A binder to this site on Mal d 1, the major apple allergen, has to cover a nonpolar patch of helix and loop while accommodating the charged and polar side chains around it. The starting design is a 72-residue minibinder that meets this surface with two helices. All structures and effects described here come from a prediction model, and real binding may differ.

Target sequence: MGVTSITQEFLCPIAPARMFKALIIDSKNLIPKLLPQFIASVDVTQGDGGAGSIEQVNFTEGSHFRYVKHRIDELDVENFVCKYTMIEGDALGEKLESIAYEVKFEAASDGSSICKMTSKYNTIGEFEVKEEEIIAGKNSAIGIYKVVEAYLLENPNVYS

Starting binder: MTSEQYLRKIDRLDRRINRLHRRIKRADADGSPGARRRAKRYKKEAAKALMEYLTTALRYQDLVYFGIDLDQ

In silico complex, binder last:
């Protein structure tokens, strides 16, 4: 069993509280609204949405990915940190036990955000995660963040 | 498309989105009626490009995880 850890950072021209509320707190409502072509629903299947909860993302027929289940490990609203783990999903296959994520939004001096994303791929036995799998996950996550960022730029009063 | 073609398309879209973002920023700083119309147009173009970016990234995921190219 091994762990591959990838950290990435990018600047978001949106305040940390707004980004955190959009992507983390209200994602169950916002993401299906912004991405109806790809996301059929986001459901809390266990718990109240806080730490210990299980959340299921159901995809549309436009993808061979069917669903993913995330366990919320930590939700720190004061510091804009969310830790969560993919515990079921097609991306795990037979090679991965889980993928653990940490997302943190920090304030920059000009009021924008620095978004830090860490992904930890927990492999089964001696399997290794392929670089192309890491790149695929990275690009998809960035795409979702960019769509949300654009929405918030066009709608300055939402989550303000 | 091949894996490499997907990644090049994602890169091209990223560069286009960044260029549109810079144009929006300049037009917003200008503030004239014509600049405001351009900014609105650029925002619509950026939204379309962002959706194409995400679609391409998700098709790349399908190829990587399933060997399936839904773009063919």
């Amino acid at each position: 069993m091994g762990v591959t850890s990838i950290t990435q950072e990018f600047l978001c021209p949106i305040a940390p509280a707004r980004m955190f509320k959009a992507l983390i707190i209200d994602s169950k409502n916002l993401i299906p609204k912004l991405l109806p072509q790809f996301i059929a629903s986001v459901d809390v299947t266990q718990g109240d949405g806080g730490a210990g909860s299980i959340e299921q993302v159901n995809f549309t027929e436009g993808s061979h990915f069917r669903y993913v289940k995330h366990r919320i490990d930590e939700l720190d609203v004061e510091n804009f940190v969310c830790k969560y783990t993919m515990i079921e999903g097609d991306a795990l296959g037979e090679k991965l036990e889980s993928i653990a994520y940490e997302v943190k939004f920090e304030a920059a001096s000009d009021g924008s955000s620095i978004c830090k994303m860490t992904s930890k791929y927990n492999t089964i036995g001696e399997f290794e995660v392929k670089e192309e799998e890491i790149i695929a996950g990275k690009n998809s996550a960035i795409g979702i963040y960019k769509v949300v960022e654009a929405y918030l730029l066009e709608n300055p009063n939402v989550y303000s | 498309m091949t894996s490499e073609q997907y990644l090049r398309k994602i890169d091209r879209l990223d560069r286009r989105i960044n260029r549109l973002h810079r144009r929006i920023k300049r037009a917003d700083a200008d503030g004239s009626p014509g600049a405001r119309r351009r900014a609105k147009r650029y925002k619509k173009e950026a939204a379309k490009a962002l959706m194409e970016y995400l679609t391409t990234a998700l098709r790349y995921q399908d190829l990587v995880y399933f060997g399936i190219d839904l773009d063919q």

Each step edits the parent sequence, the best design up to that point, and is compared with it.

## Step 1: Position 60

Y60->F is predicted to leave binding about the same. Either ring on the binder's second helix rests against target I135 and A136, which suggests that the hydroxyl adds little. The parent sequence keeps tyrosine.

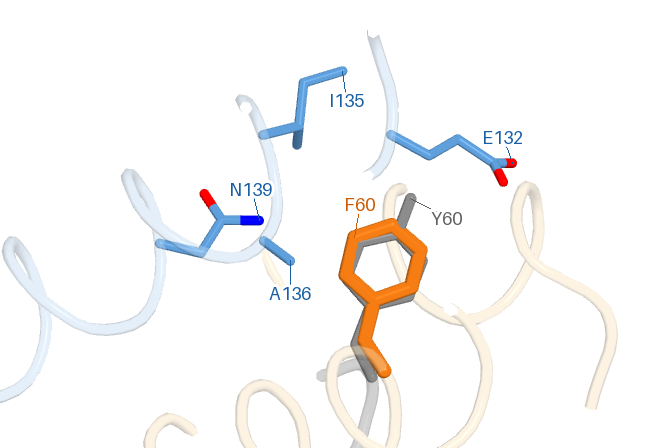
Y60->F near target I135 and A136, with the old side chain gray, the new one orange and target residues blue. The close-ups each come from a single predicted structure, whose polar contacts are dashed; the text counts only contacts that most of the models share.

## Step 2: Positions 62 and 66

D62->A + F66->Y makes no clear difference to predicted binding and is dropped. Alanine settles against target H64, which aspartate only grazed. Tyrosine keeps the ring contacts with target H64 and F65 and hydrogen-bonds to the D90 backbone, but binder I68 loses touch with H64.

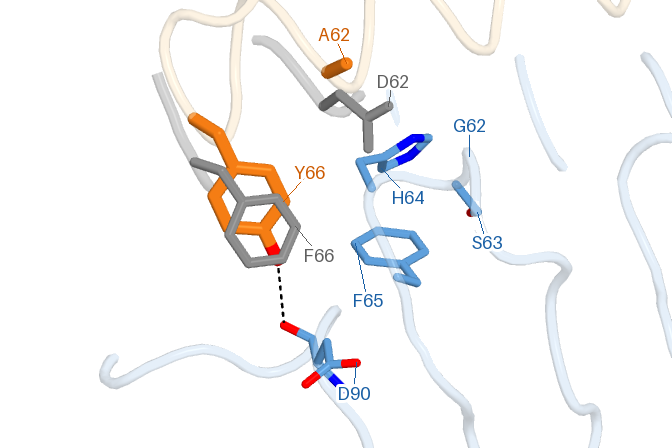
D62->A + F66->Y beside target H64, F65 and D90.

## Step 3: Position 62

D62->T is predicted to boost binding greatly and enters the parent sequence. Where aspartate skimmed the target's S63 to F65 loop, threonine lies against H64. Elsewhere, binder L54 reaches target F38, binder K43 meets target E154, and binder Y65 hydrogen-bonds to the target's E133 backbone. Alanine also removed the charge in step 2, without a gain for that pair, so this loop may prefer a neighbor that is neutral but still polar.

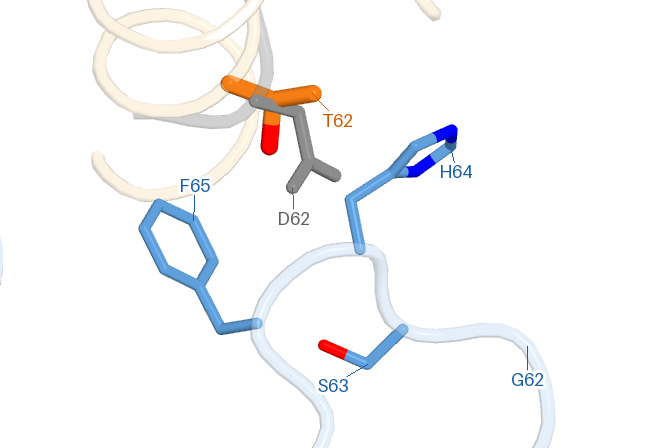
D62->T beside target S63, H64 and F65.

## Step 4: Positions 50 and 51

With L50->Y + M51->Y, predicted binding holds level. Binder Y50 retains leucine's contacts with target K146 and V147, extends to A150 and hydrogen-bonds to E149. Binder Y51 stays on target L35, adding F38 and a hydrogen bond to Q37. The wider contact brings no evident advantage, and neither edit is kept.

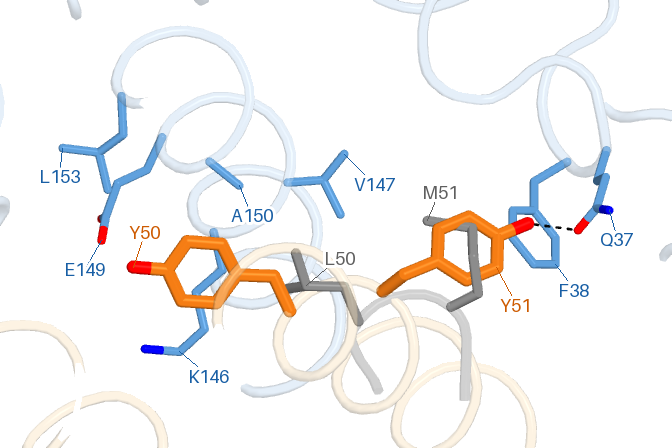
L50->Y + M51->Y among target Q37, F38, K146, V147 and E149.

## Step 5: Position 43

K43->Q has little effect on modelled binding, so lysine stays. Both side chains lean on target E154, and the positive charge appears dispensable despite that acidic neighbor.

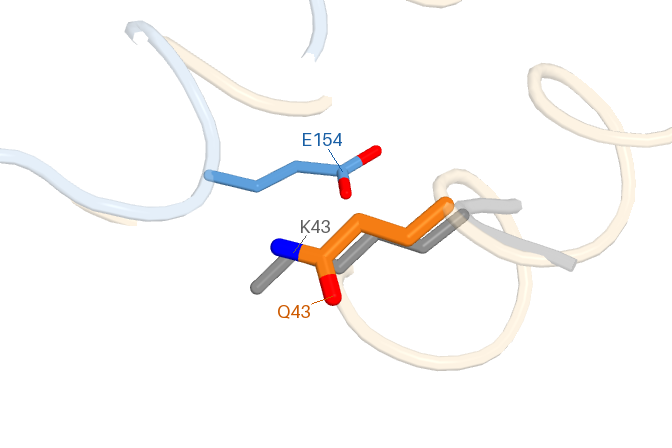
K43->Q next to target E154.

## Step 6: Positions 50 and 55

L50->A + T55->M is predicted to boost binding, and both edits are carried forward. Alanine still touches target K146 and V147, while methionine lies against the target F38 ring that threonine hardly reached. On the binder's first helix, I17 now meets target K146, H21 meets target P13, and K25 forms a salt bridge with target D110. A longer nonpolar side chain plausibly covers F38 better, and alanine may let the first helix approach, but neither edit is tested alone.

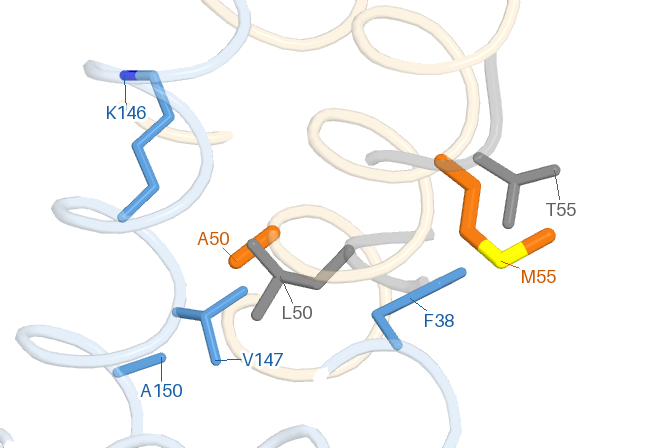
L50->A + T55->M with target F38, K146, V147 and A150.

## Step 7: Positions 47 and 62

A47->Q + T62->N is expected to bind much like the parent sequence and is not adopted. Binder position 47 remains at the fringe of target A150 and E154. Asparagine trades threonine's packing on target H64 for contact with S63 and F65, hydrogen-bonding to S63 and the H64 backbone. This fits a preference for neutral polar groups here.

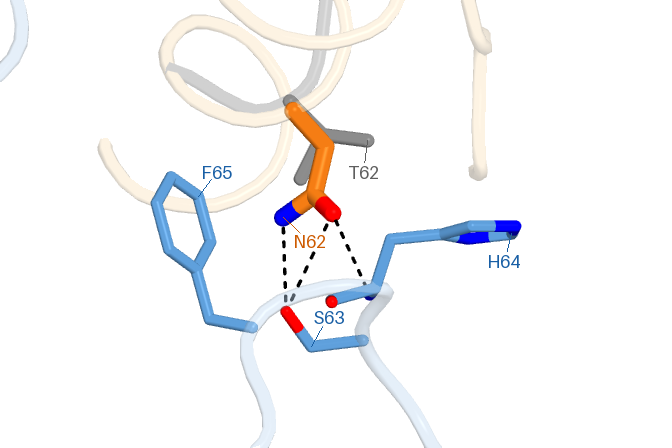
T62->N alongside target S63, H64 and F65.

## Step 8: Positions 43 and 51

K43->R + M51->V leaves predicted binding steady, and the pair is set aside. Arginine reproduces lysine's contacts with target L153 and E154, including the hydrogen bond to the L153 backbone. The shorter valine gives up target L35 and only brushes V147, at no apparent cost in this combination.

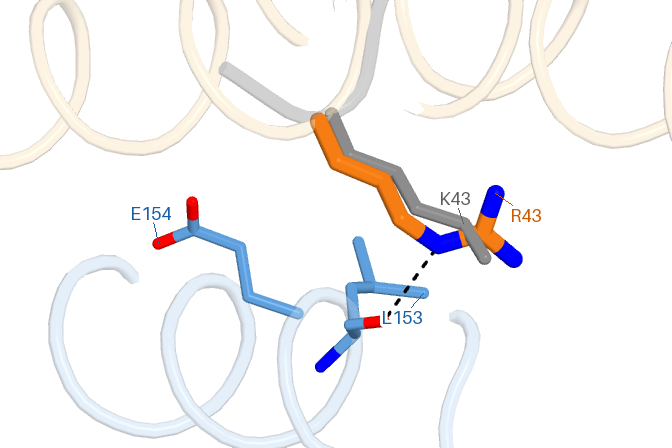
K43->R beside target L153 and E154.

## Step 9: Positions 29 and 65

A29->R + Y65->L is neutral for predicted binding and is not retained. Binder position 29 makes no lasting target contact in either form. Leucine holds on to target F65 and A91 but loses tyrosine's packing and backbone hydrogen bond at E133, so nonpolar contact may be enough here.

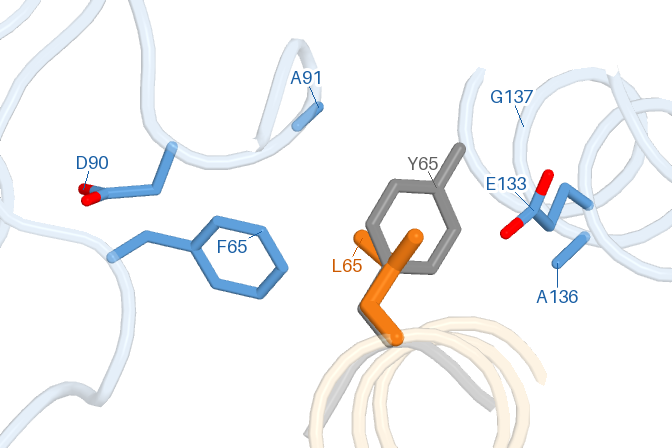
Y65->L among target F65, A91 and E133.

## Step 10: Positions 21 and 64

After H21->L + V64->K, computed binding is much the same, and the parent sequence stands. Leucine stays against target P13 and E149 but cannot make histidine's hydrogen bond to E149. Lysine forms a salt bridge with target E132 while giving up valine's contacts with E133 and A136. Gains and losses may cancel.

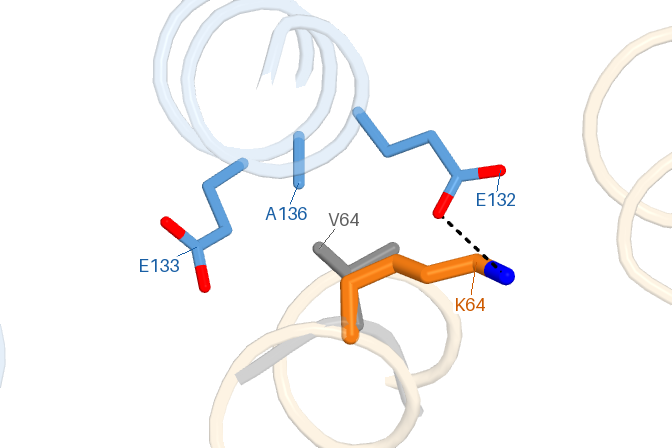
V64->K near target E132, E133 and A136.

## Step 11: Positions 21 and 54

H21->K + L54->Y is predicted neither to boost nor to diminish binding, and is dropped. Lysine remains on target P13, forms a salt bridge with E149 and hydrogen-bonds to the L11 backbone. Tyrosine keeps leucine's contacts with target L35, F38, G143 and I144, but both it and binder M51 lose target V147. New polar bonds may offset reduced nonpolar cover.

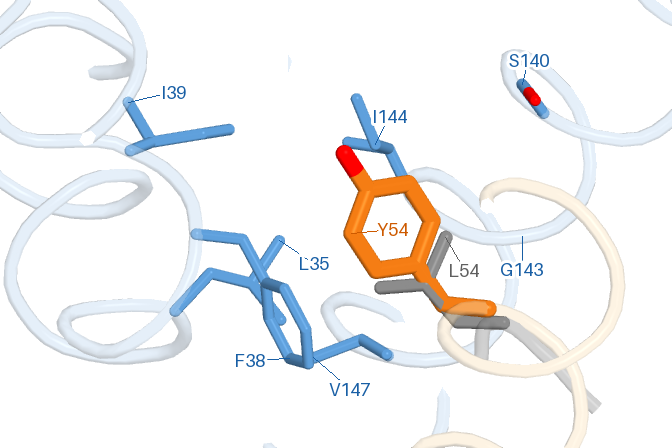
L54->Y amid target L35, F38, G143, I144 and V147.

## Step 12: Position 66

F66->N produces no appreciable shift in predicted binding. Phenylalanine touches target H64 and F65, whereas asparagine engages only H64, adding a hydrogen bond. That bond may compensate for the missing ring and for nearby losses, including binder I68 leaving target H64. Phenylalanine is retained.

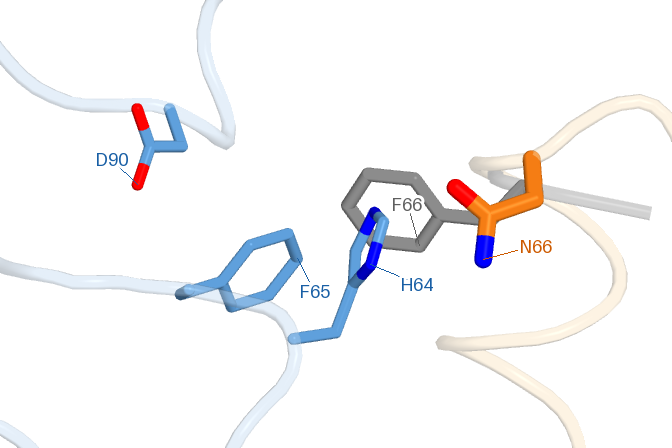
F66->N near target H64, F65 and D90.

## Step 13: Positions 47 and 55

A47->K + M55->W roughly matches the parent sequence in modelled binding and goes no further. Lysine makes a salt bridge to target E154, which alanine scarcely reached, and tryptophan covers target F38 and extends to Q37. Exposed salt bridges compete with water, and methionine may already cover F38 adequately.

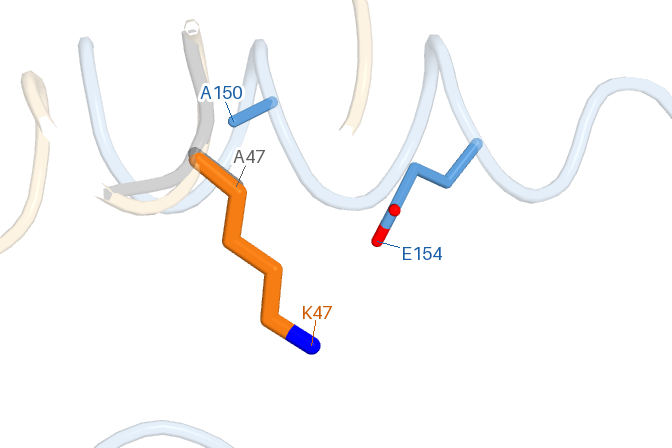
A47->K beside target A150 and E154.

## Step 14: Position 53

Y53->G leaves expected binding essentially unchanged. Removing the ring erases its contacts with target I142, G143 and K146. Binder I17 also loses target K146, while binder Y60 regains target I135. The contacts do not explain why so large a removal is tolerated, and tyrosine stays.

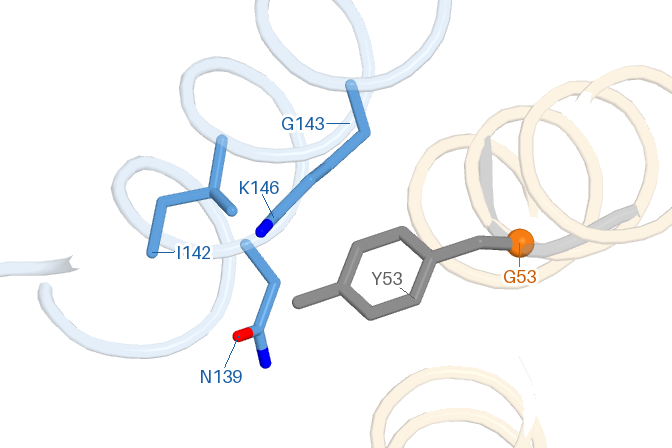
Y53->G opposite target I142, G143 and K146.

## Step 15: Position 17

I17->M is predicted to bind about as well as the parent sequence, which keeps isoleucine. Either side chain rests on target K146, probably offering a similar nonpolar surface to the lysine's hydrocarbon stem.

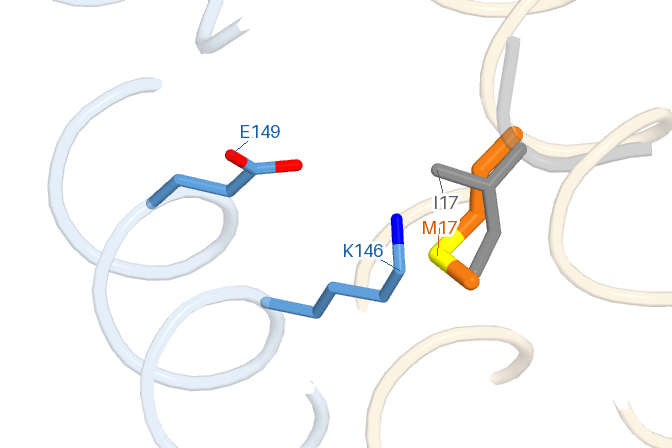
I17->M near target K146 and E149.

## Step 16: Position 66

With F66->Q, predicted binding hardly moves, and the edit is not kept. Like asparagine, glutamine touches and hydrogen-bonds to target H64 while leaving target F65. The amide's extra length appears to make no difference.

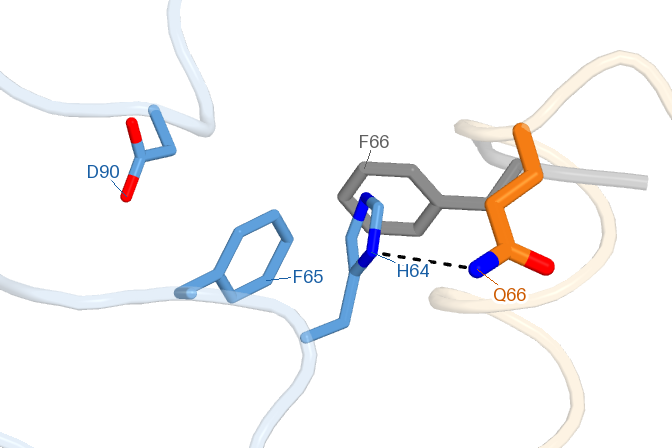
F66->Q beside target H64, F65 and D90.

## Step 17: Positions 51 and 58

M51->I + L58->K comes out even in computed binding and is set aside. Isoleucine keeps target V147 but loses L35, and lysine lies against target S140 in place of leucine's partner, F38. Binder L54 and M55 may cover this nonpolar patch well enough to absorb the losses.

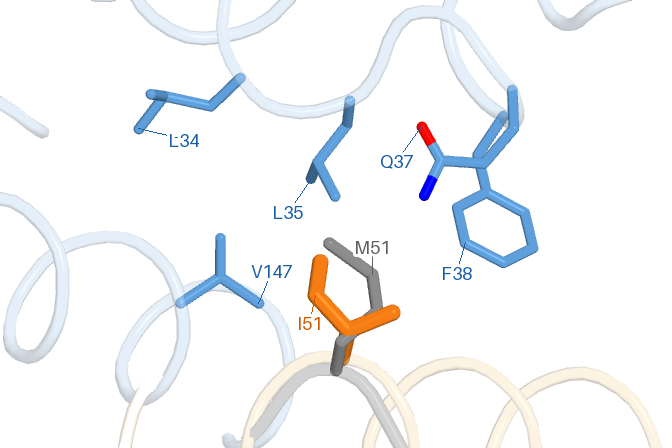
M51->I among target L35, F38 and V147.

## Step 18: Position 14

D14->E has no clear effect on predicted binding, so aspartate remains. The longer glutamate keeps the charge but loses the salt bridge to target K146, making only glancing contact. That bridge therefore seems to contribute little.

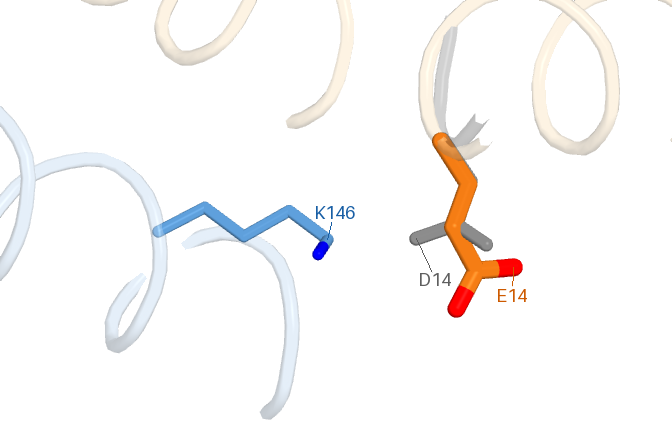
D14->E next to target K146.

## Step 19: Position 66

F66->Y is expected to leave binding where it is and is not adopted. Both rings sit against target H64 and F65. The hydrogen bond to the target's D90 backbone seen in step 2 does not appear in this background.

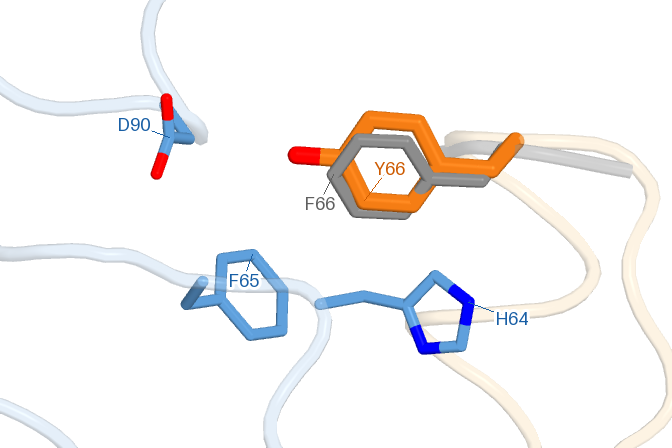
F66->Y alongside target H64, F65 and D90.

## The resulting design

The best design carries L50->A + T55->M + D62->T. Together these edits are predicted to boost binding greatly over the start, and the interface is modelled with confidence.

Final binder: MTSEQYLRKIDRLDRRINRLHRRIKRADADGSPGARRRAKRYKKEAAKAAMEYLMTALRYQTLVYFGIDLDQ

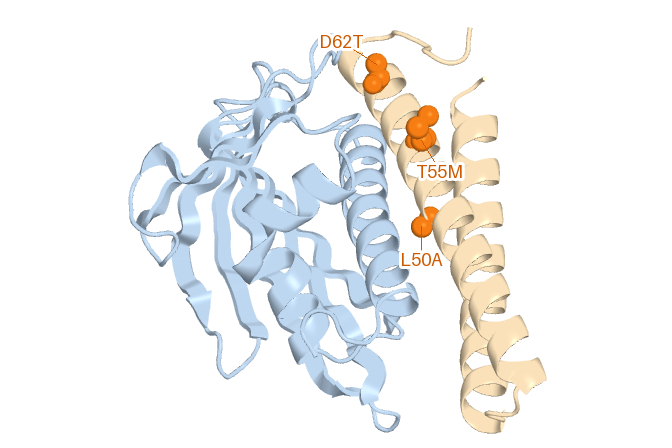
The whole final complex, with the target pale blue, the binder pale orange and side chains that differ from the start as orange spheres.

## What the target wants

The predictions favor a helix that lays nonpolar side chains across target L35, F38, I144 and V147. Binder L54 is central, flanked by M51, M55 and L58, and a small residue at 50 paired with methionine at 55 is preferred. Further along, binder Q61 hydrogen-bonds to target S140, and binder Y65 covers target F65 and A91.

The clearest predicted preference is at binder position 62, facing target H64. It calls for a compact, neutral polar side chain: threonine, or possibly asparagine, which was tried only in a pair. Aspartate is the residue to avoid there.

Binder position 66 accepts rings or amides, and position 53 tolerates losing its side chain, although such neutral changes may not remain neutral when combined. The predictions give no reason to add bulky aromatics at binder positions 50, 51, 54 or 55, or further salt bridges around the rim, since the variants carrying them make new contacts without improving expected binding.